Target, the ribosome maturation factor RimM from Taibaiella: MEYVSIGRISTTHGLDGTLLIRHNLGNKNAFRNIPHIFVEVRRESYIPYFIEEKKGMTEDEILLRLDDVHTVEAAKNLTGKNIYIEEERYAQMKPKGATVNMIGFSVTDKKAGLLGTIEDLFETPGQVLATVRYKDKEVIVPLIDATIVAIDGARRAITVDLPEGLLDVYLG

Starting minibinder, 63 residues: SKEEAERILERAKEIFGPLNEEVGEELERLLEALREHDDDGRFYREILKAATVIITKFWVRNR

Structure prediction before any mutation:
């Protein structure tokens, strides 16, 4: 089984065993469908902990309460350790419309209208970035849950709602 | 090109910097990195990708 590092246990929170996690997933909802994490307690020794409670979510932090970690003393034993999830689960966290399948899709913005077709795609943890040629400029647009309005696979079309001002950055 | 990337970053700073001081500072750091690096087409693209990530995170946070 392969594991992917997603962050580190930063510190304890309160007295009930809650842990502050600093993660690299870039999405406050990233943990929504994650039922457990693995903690590397010793070199190459990965111990699963089921997640009992999730709160305080941001794009790079979350408060987790883990099964069997219910005191501050137990929580302190885990601080500083790296956390992981299964490679298969990490792969499933990619935005809809997996990058390989989206080159050539048309992109239409709710405000600006038709932008063009996707020429290239770049994946980062938590974001997919697409390049389109819009008004003879190479423009980089974010394809994430917050910007994607709809994906029509049959028509090979994506509708987005881009941050105000983003297109203006490229147009001068 | 490096010159085009500089123009894009300056414009991004003009538009988004006033809205959030941290975003402005991050964009300024990207601009400094771009200016200190030899002209390399792959590098300027990485800089512009990073700028897009910064802007998008700000926008999501303030919706």
């Amino acid at each position: 089984m392969e594991y992917v590092s997603i962050g580190r246990i930063s510190t304890t929170h309160g007295l009930d065993g809650t842990l502050l996690i600093r993660h690299n997933l870039g999405n406050k909802n990233a943990f929504r469908n994650i039922p457990h994490i693995f903690v590397e307690v010793r070199r190459e020794s990965y111990i699963p902990y089921f997640i009992e409670e999730k709160k305080g979510m941001t794009e790079d932090e979350i408060l987790l309460r883990l099964d069997d970690v219910h005191t501050v003393e137990a929580a302190k034993n885990l601080t500083g350790k790296n956390i992981y999830i299964e490679e298969e689960r990490y792969a499933q966290m990619k935005p809809k419309g997996a990058t390989v399948n989206m080159i050539g899709f048309s992109v239409t913005d709710k405000k600006a209208g038709l932008l063009g077709t996707i020429e290239d795609l770049f994946e980062t943890p938590g974001q997919v970035l697409a390049t389109v040629r819009y008004k003879d400029k190479e423009v980089i647009v974010p394809l994430i849950d917050a910007t994607i309005v709809a994906i029509d696979g049959a028509r090979r079309a994506i509708t987005v709602d881009l941050p105000e001002g983003l297109l203006d950055v490229y147009l001068g | 090109s490096k010159e085009e990337a500089e123009r894009i970053l300056e414009r991004a700073k003009e538009i988004f910097g006033p809205l959030n001081e941290e975003v402005g500072e991050e964009l300024e750091r990207l601009l400094e990195a771009l200016r200190e690096h030899d002209d390399d087409g792959r590098f300027y693209r990485e800089i512009l990708k990073a700028a897009t990530v910064i802007i998008t995170k700000f926008w999501v946070r303030n919706r």

The site was largely nonpolar. Binder helix 1 lay against the target's C-terminal helix around Val169 and Tyr170, while helix 3 crossed target Phe122, Leu129, Ile140 and Pro142 to reach the loops carrying Ala146 and Pro163. All structures and binding outcomes here were computed, not measured. Each round mutated the parent, the best design up to that point.

## Round 1: I8M/W59I

The I8M/W59I change seemed to hurt predicted binding. Met8 kept the contacts with target Val169 and Tyr170. Trp59, however, had spanned target Ala146, Thr147 and Pro163, whereas isoleucine reached only Pro163, suggesting that these loops need a broad side chain.

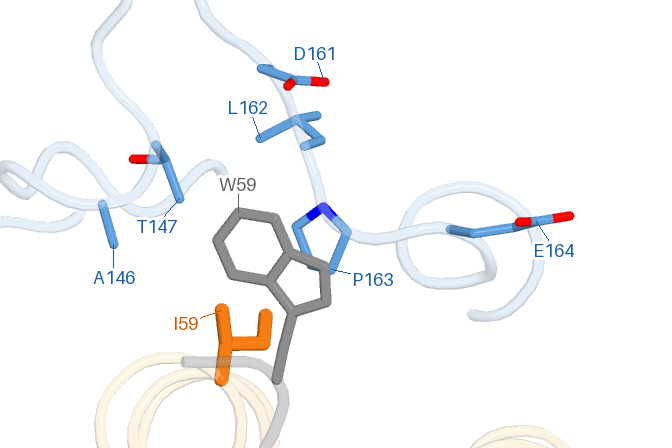
W59I near target Ala146, Thr147 and Pro163, with the old side chain gray, the new one orange and target residues blue. In every panel, a dashed line is a polar contact in that particular model; a bond that most other predictions lack is treated as absent in the text.

## Round 2: R11Y/I15V/R61K

With R11Y/I15V/R61K, predicted binding went down. Tyr11 added contact with target Asp168, but the shorter Val15 lost isoleucine's hold on Asp168 and Val169, a plausible cost. Position 61 made no lasting contact before or after.

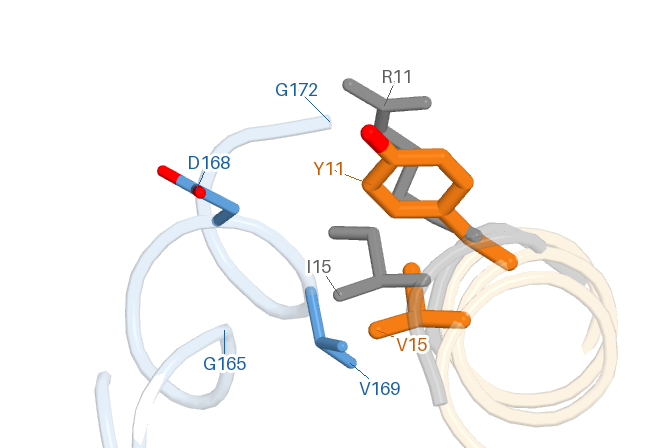
R11Y/I15V near target Asp168 and Val169.

## Round 3: F16Y/T56K/W59Y

In simulations, the F16Y/T56K/W59Y variant bound far less favorably than the parent. It could not be placed reliably, so its contacts were unknown. The original residues had rested on target Val169, Pro142 and Pro163, among others, where added hydroxyls and a charge may have been hard to bury.

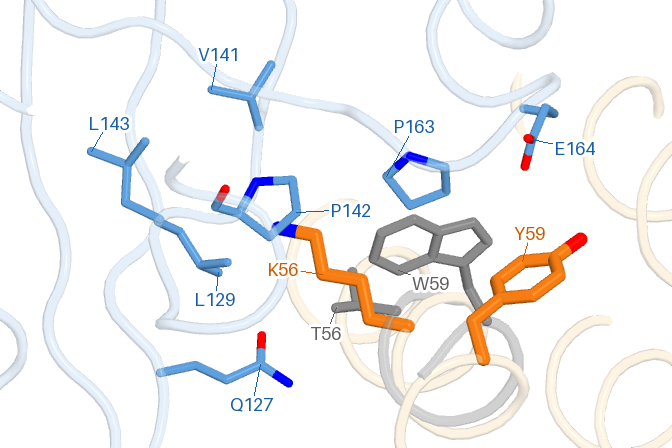
W59Y/T56K overlaid on the parent's pose, near target Pro142 and Pro163.

## Round 4: K49W/T56V/R63W

The predicted call on K49W/T56V/R63W was reduced binding. Trp49 added target Ile140 to lysine's contacts and Val56 added Ile144, but Trp63 lost arginine's hydrogen bond to the target Ala146 backbone. Extra nonpolar contact apparently did not make up for losing that bond or the positive charges.

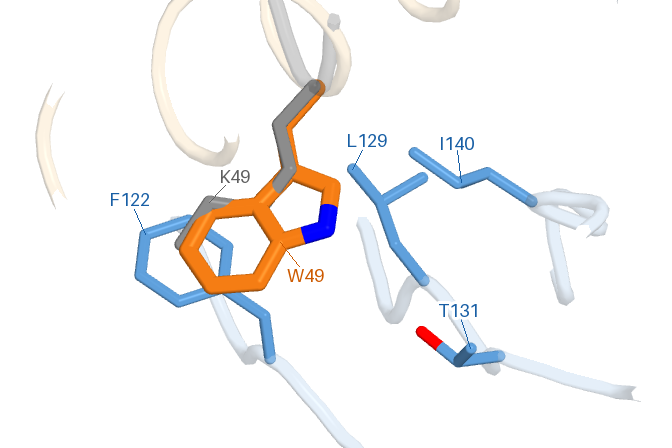
K49W near target Phe122, Leu129 and Ile140.

## Round 5: R11V/R63F

Carrying R11V/R63F, the binder was expected to attach less firmly. Val11 still touched target Val169, but Phe63 gave up the bond to Ala146, and binder Trp59 lost target Thr147. Packing by binder Ile15 and Phe16 also thinned, so either mutation could have contributed.

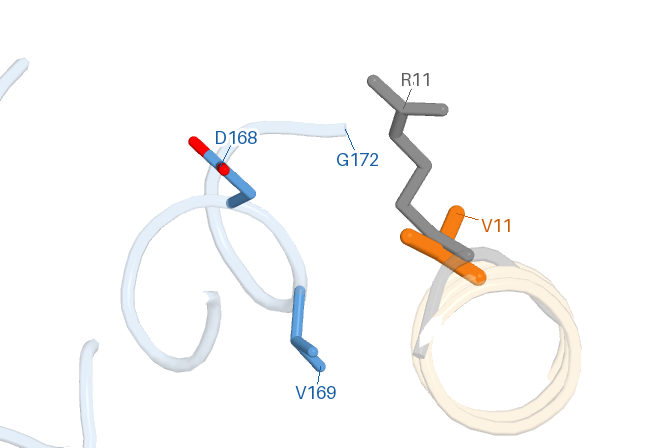
R11V near target Asp168, Val169 and Gly172.

## Round 6: R11K/V53P/I55L

Modeling suggested that, upon R11K/V53P/I55L, the binder lost much of its affinity. Lys11 and Pro53 kept their respective contacts with target Val169 and Gln127, while Leu55 only grazed Leu166, which isoleucine had rested against. Proline lacks a backbone amide hydrogen and may also have destabilized helix 3.

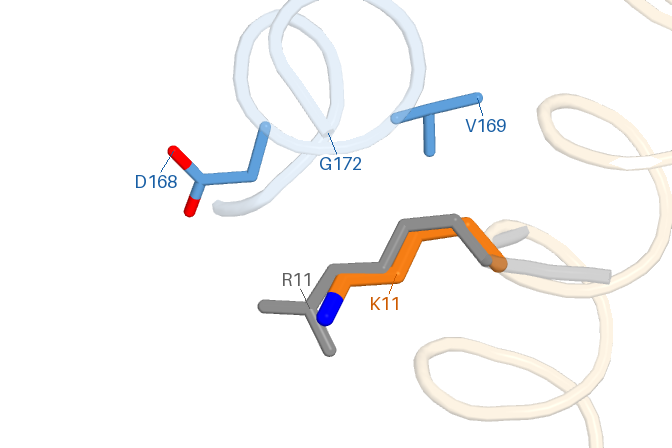
R11K near target Asp168, Val169 and Gly172.

## Round 7: R11N/K49R/K57R

The R11N/K49R/K57R change seemed to help predicted binding, and this variant became the parent. Asn11 hydrogen-bonded to the target Val169 backbone, Arg49 extended across Phe122 and Leu129 to Ile140, and Arg57 brushed the target loop around Asn24. The pose also shifted, and binder Thr52 bonded to target Tyr170, as it had in several unsuccessful variants. No single mutation could be credited.

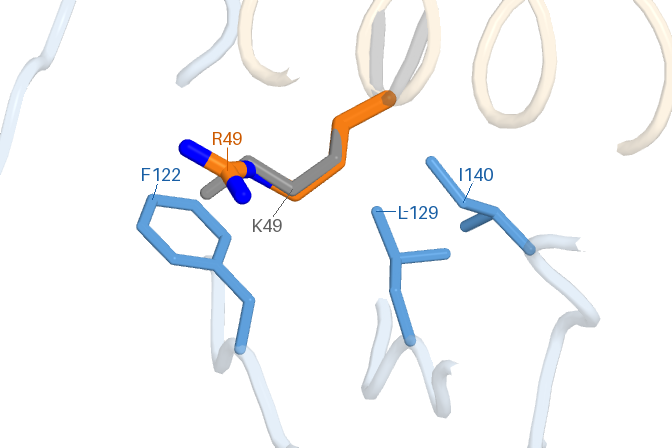
K49R near target Phe122, Leu129 and Ile140, with the old binder overlaid on the new pose.

## Round 8: E10K/I47L

With E10K/I47L, predicted binding went up, and both mutations were kept. Neither position held a steady target contact before or after, so the contacts did not explain the gain.

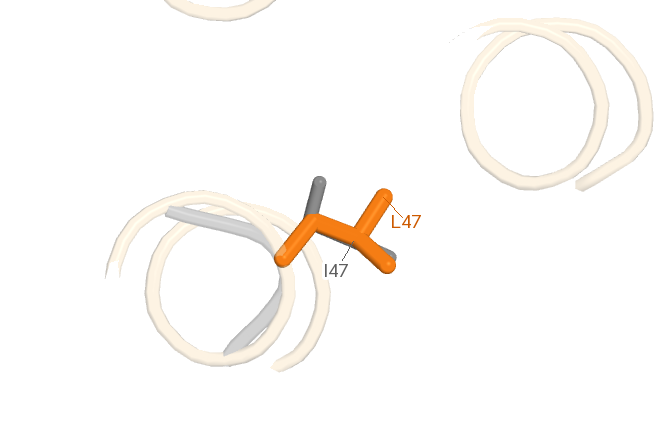
I47L, with the old binder overlaid on the new pose and no target residue close enough to draw.

## Round 9: R49D/T52Q/I55H

The simulated R49D/T52Q/I55H variant bound far less favorably than the parent and had no reliable pose. Thr52 had nestled against target Ile140, Val141 and Pro142, bonding to the Ile140 backbone and to Tyr170. Glutamine may have been too long there, while Asp49 and His55 brought polar groups to positions that had faced nonpolar surface.

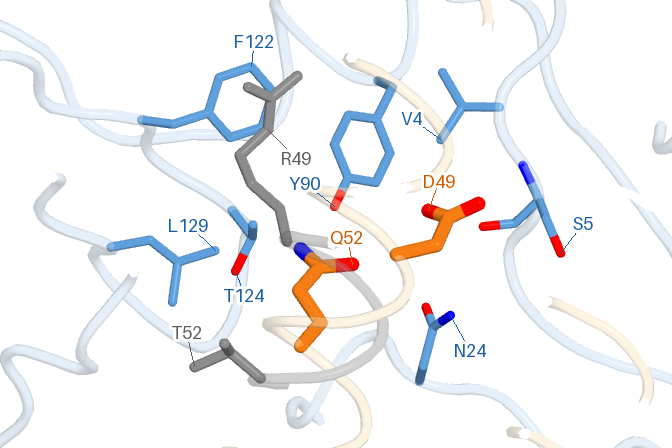
T52Q/R49D overlaid on the parent's pose, with target Asn24, Phe122 and Leu129.

## Round 10: R7K/I8M

For R7K/I8M, the prediction was weaker binding. Met8 added contact with target Val169, but Lys7 lost arginine's hydrogen bond to the Tyr170 backbone, and binder Thr52 lost its bond to target Ile140. Those bonds may have outweighed the added packing.

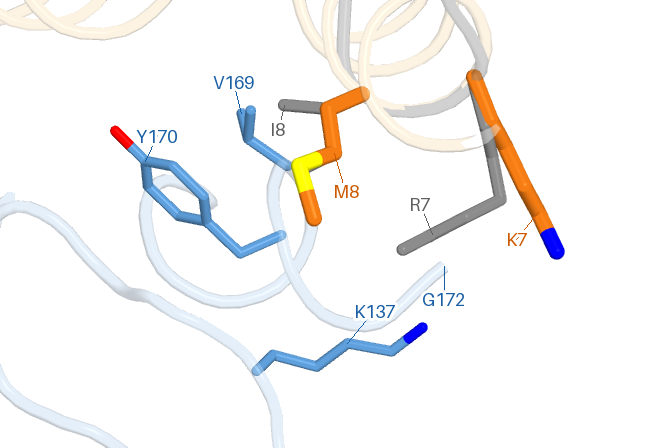
I8M/R7K near target Val169, Tyr170 and Gly172, with the old binder overlaid on the new pose.

## Round 11: E22L/R49E/R61S

Carrying E22L/R49E/R61S, the binder was predicted to hold less firmly. Positions 22 and 61 had no steady target contact, and Glu49 touched the same residues as arginine. The contacts left the loss unexplained, though a carboxylate may suit that nonpolar patch poorly.

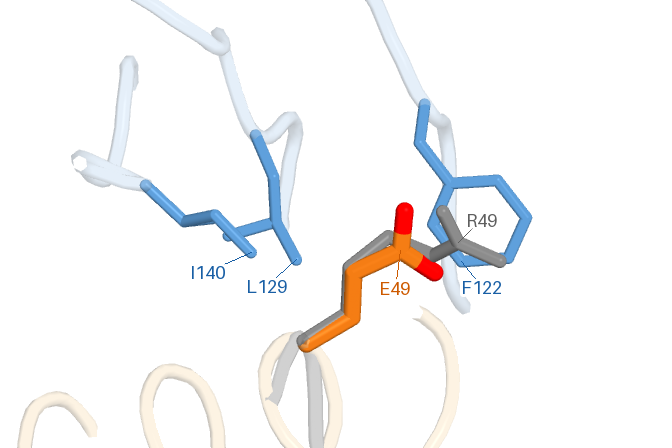
R49E near target Phe122, Leu129 and Ile140, with the old binder overlaid on the new pose.

## Round 12: R7Y/W59M/V60L

Modeling suggested a large loss of affinity upon R7Y/W59M/V60L. Tyr7 touched target Gly172 but lost the Tyr170 backbone bond, and binder Thr52 again lost its bond to target Ile140. Met59 reached target Pro163 and Glu164 but left Ala146 and Thr147. Closer contact between Leu60 and target Ala146 apparently did not compensate.

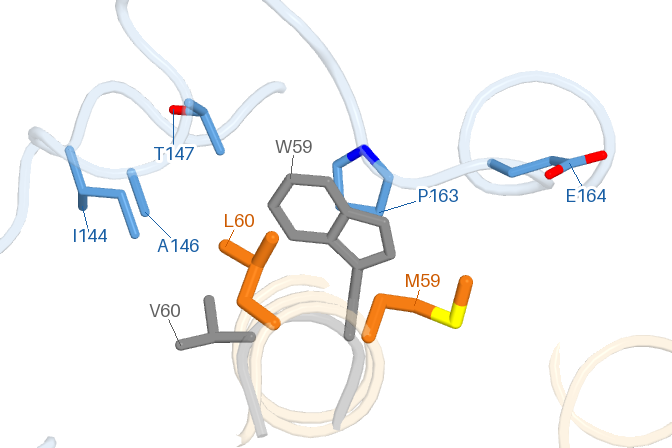
W59M/V60L near target Ala146, Thr147 and Pro163, with the old binder overlaid on the new pose.

## Round 13: N11R/E25R

The N11R/E25R change seemed to do little to predicted binding, so the parent stayed. Arg11 still lay against target Val169 without asparagine's hydrogen bond, and Arg25 found no steady partner. A new bond from the binder's Leu48 backbone to target Tyr170 may have balanced the loss.

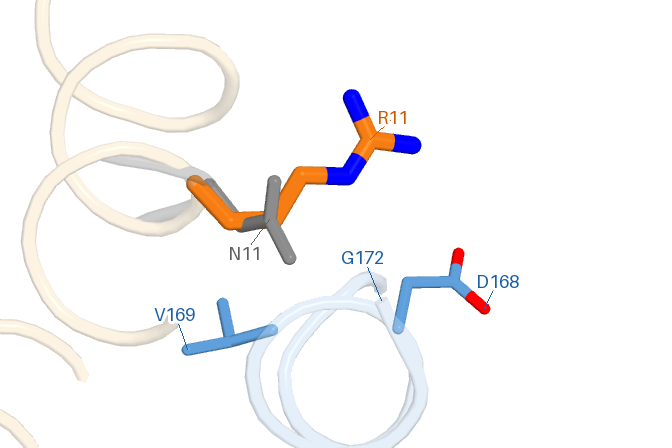
N11R near target Asp168, Val169 and Gly172.

## Round 14: S1G/N11R/H37R

With S1G/N11R/H37R, predicted binding rose, giving a new parent. Arg11 lay against target Val169 and Gly172, Gly1 stayed clear, and Arg37 formed a hydrogen bond to target Tyr46 that histidine had lacked. Binder Glu4 gained a salt bridge with target Lys137, and the Leu48 bond reappeared. Since N11R had brought no gain alongside E25R, Arg37's longer reach was a plausible contributor, though it was never isolated.

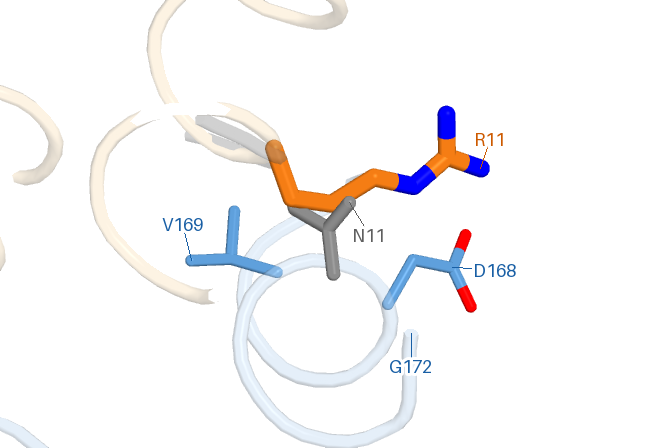
N11R beside target Asp168, Val169 and Gly172.

## Round 15: I8F/R11Y/E22D

In simulations, I8F/R11Y/E22D bound far less favorably than the parent. Both rings added contacts on the target's C-terminal helix, yet binder Arg7 lost its bond to target Tyr170 and binder Ile15 lost target Asp168, perhaps through crowding. The shorter Asp22 also dropped the salt bridge that glutamate had by then formed with target Arg22.

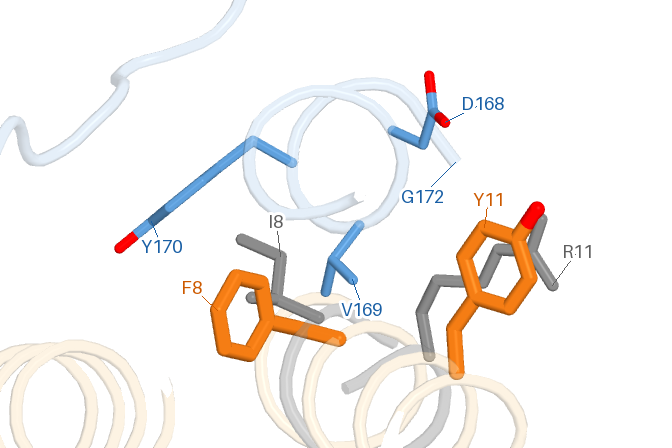
R11Y/I8F near target Asp168, Val169 and Tyr170.

## Round 16: I15L/E25N/R63F

The predicted call on I15L/E25N/R63F was reduced binding. Leu15 kept target Asp168 but lost Val169, suggesting that isoleucine's branching fitted better. Phe63 gave up arginine's contact with target Ala146, and position 25 remained without a partner.

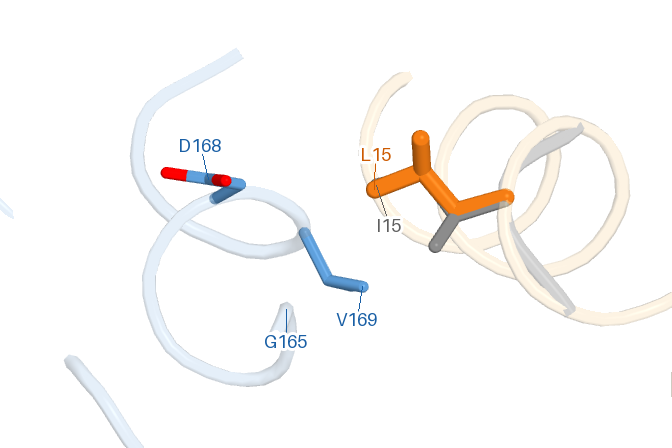
I15L near target Gly165, Asp168 and Val169, with the old binder overlaid on the new pose.

## The resulting design

The best design came from round 14 and carried S1G/E10K/H37R/I47L/K49R/K57R, with position 11 back at arginine. It was predicted to bind far better than the start, through a confidently modeled interface.

Final sequence: GKEEAERILKRAKEIFGPLNEEVGEELERLLEALRERDDDGRFYRELLRAATVIITRFWVRNR

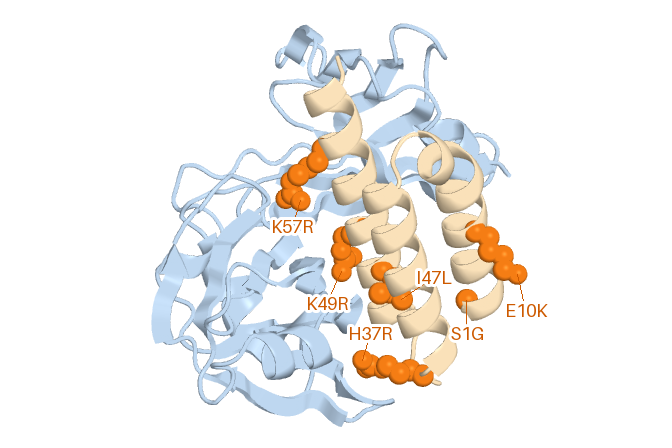
The final complex, with the target pale blue, the binder pale orange and side chains that differ from the start as orange spheres.

## What the target wants

Mutations always came in groups, so preferences at single positions are inferences. On binder helix 1, the predictions favored nonpolar Ile8, Ala12, Ile15 and Phe16 around target Val169 and Tyr170, with Arg7 bonding to the target backbone and arginine or asparagine at position 11.

On helix 3, they favored a long, positive Arg49 across the target's strands, a small hydrogen-bonding Thr52, Ile55 against target Leu166, Thr56 on target Pro142, and a broad Trp59 between target Ala146 and Pro163. Arginines suited the rim: binder Arg37, Arg57 and Arg63 reached target Tyr46, Asn24 and Ala146, respectively. Salt bridges joined binder Glu4, Glu22, Arg42 and Arg61 to target Lys137, Arg22, Glu87 and Asp60, in that order.

The predictions disfavored variants with acids at binder position 49, aromatics at 11 or 63, proline within helix 3, or replacements for Arg7, Ile8, Ile15, Ile55 or Trp59. Added packing repeatedly failed to pay when existing hydrogen bonds to the target backbone were lost along with the binder's Arg7 or Arg63 contacts.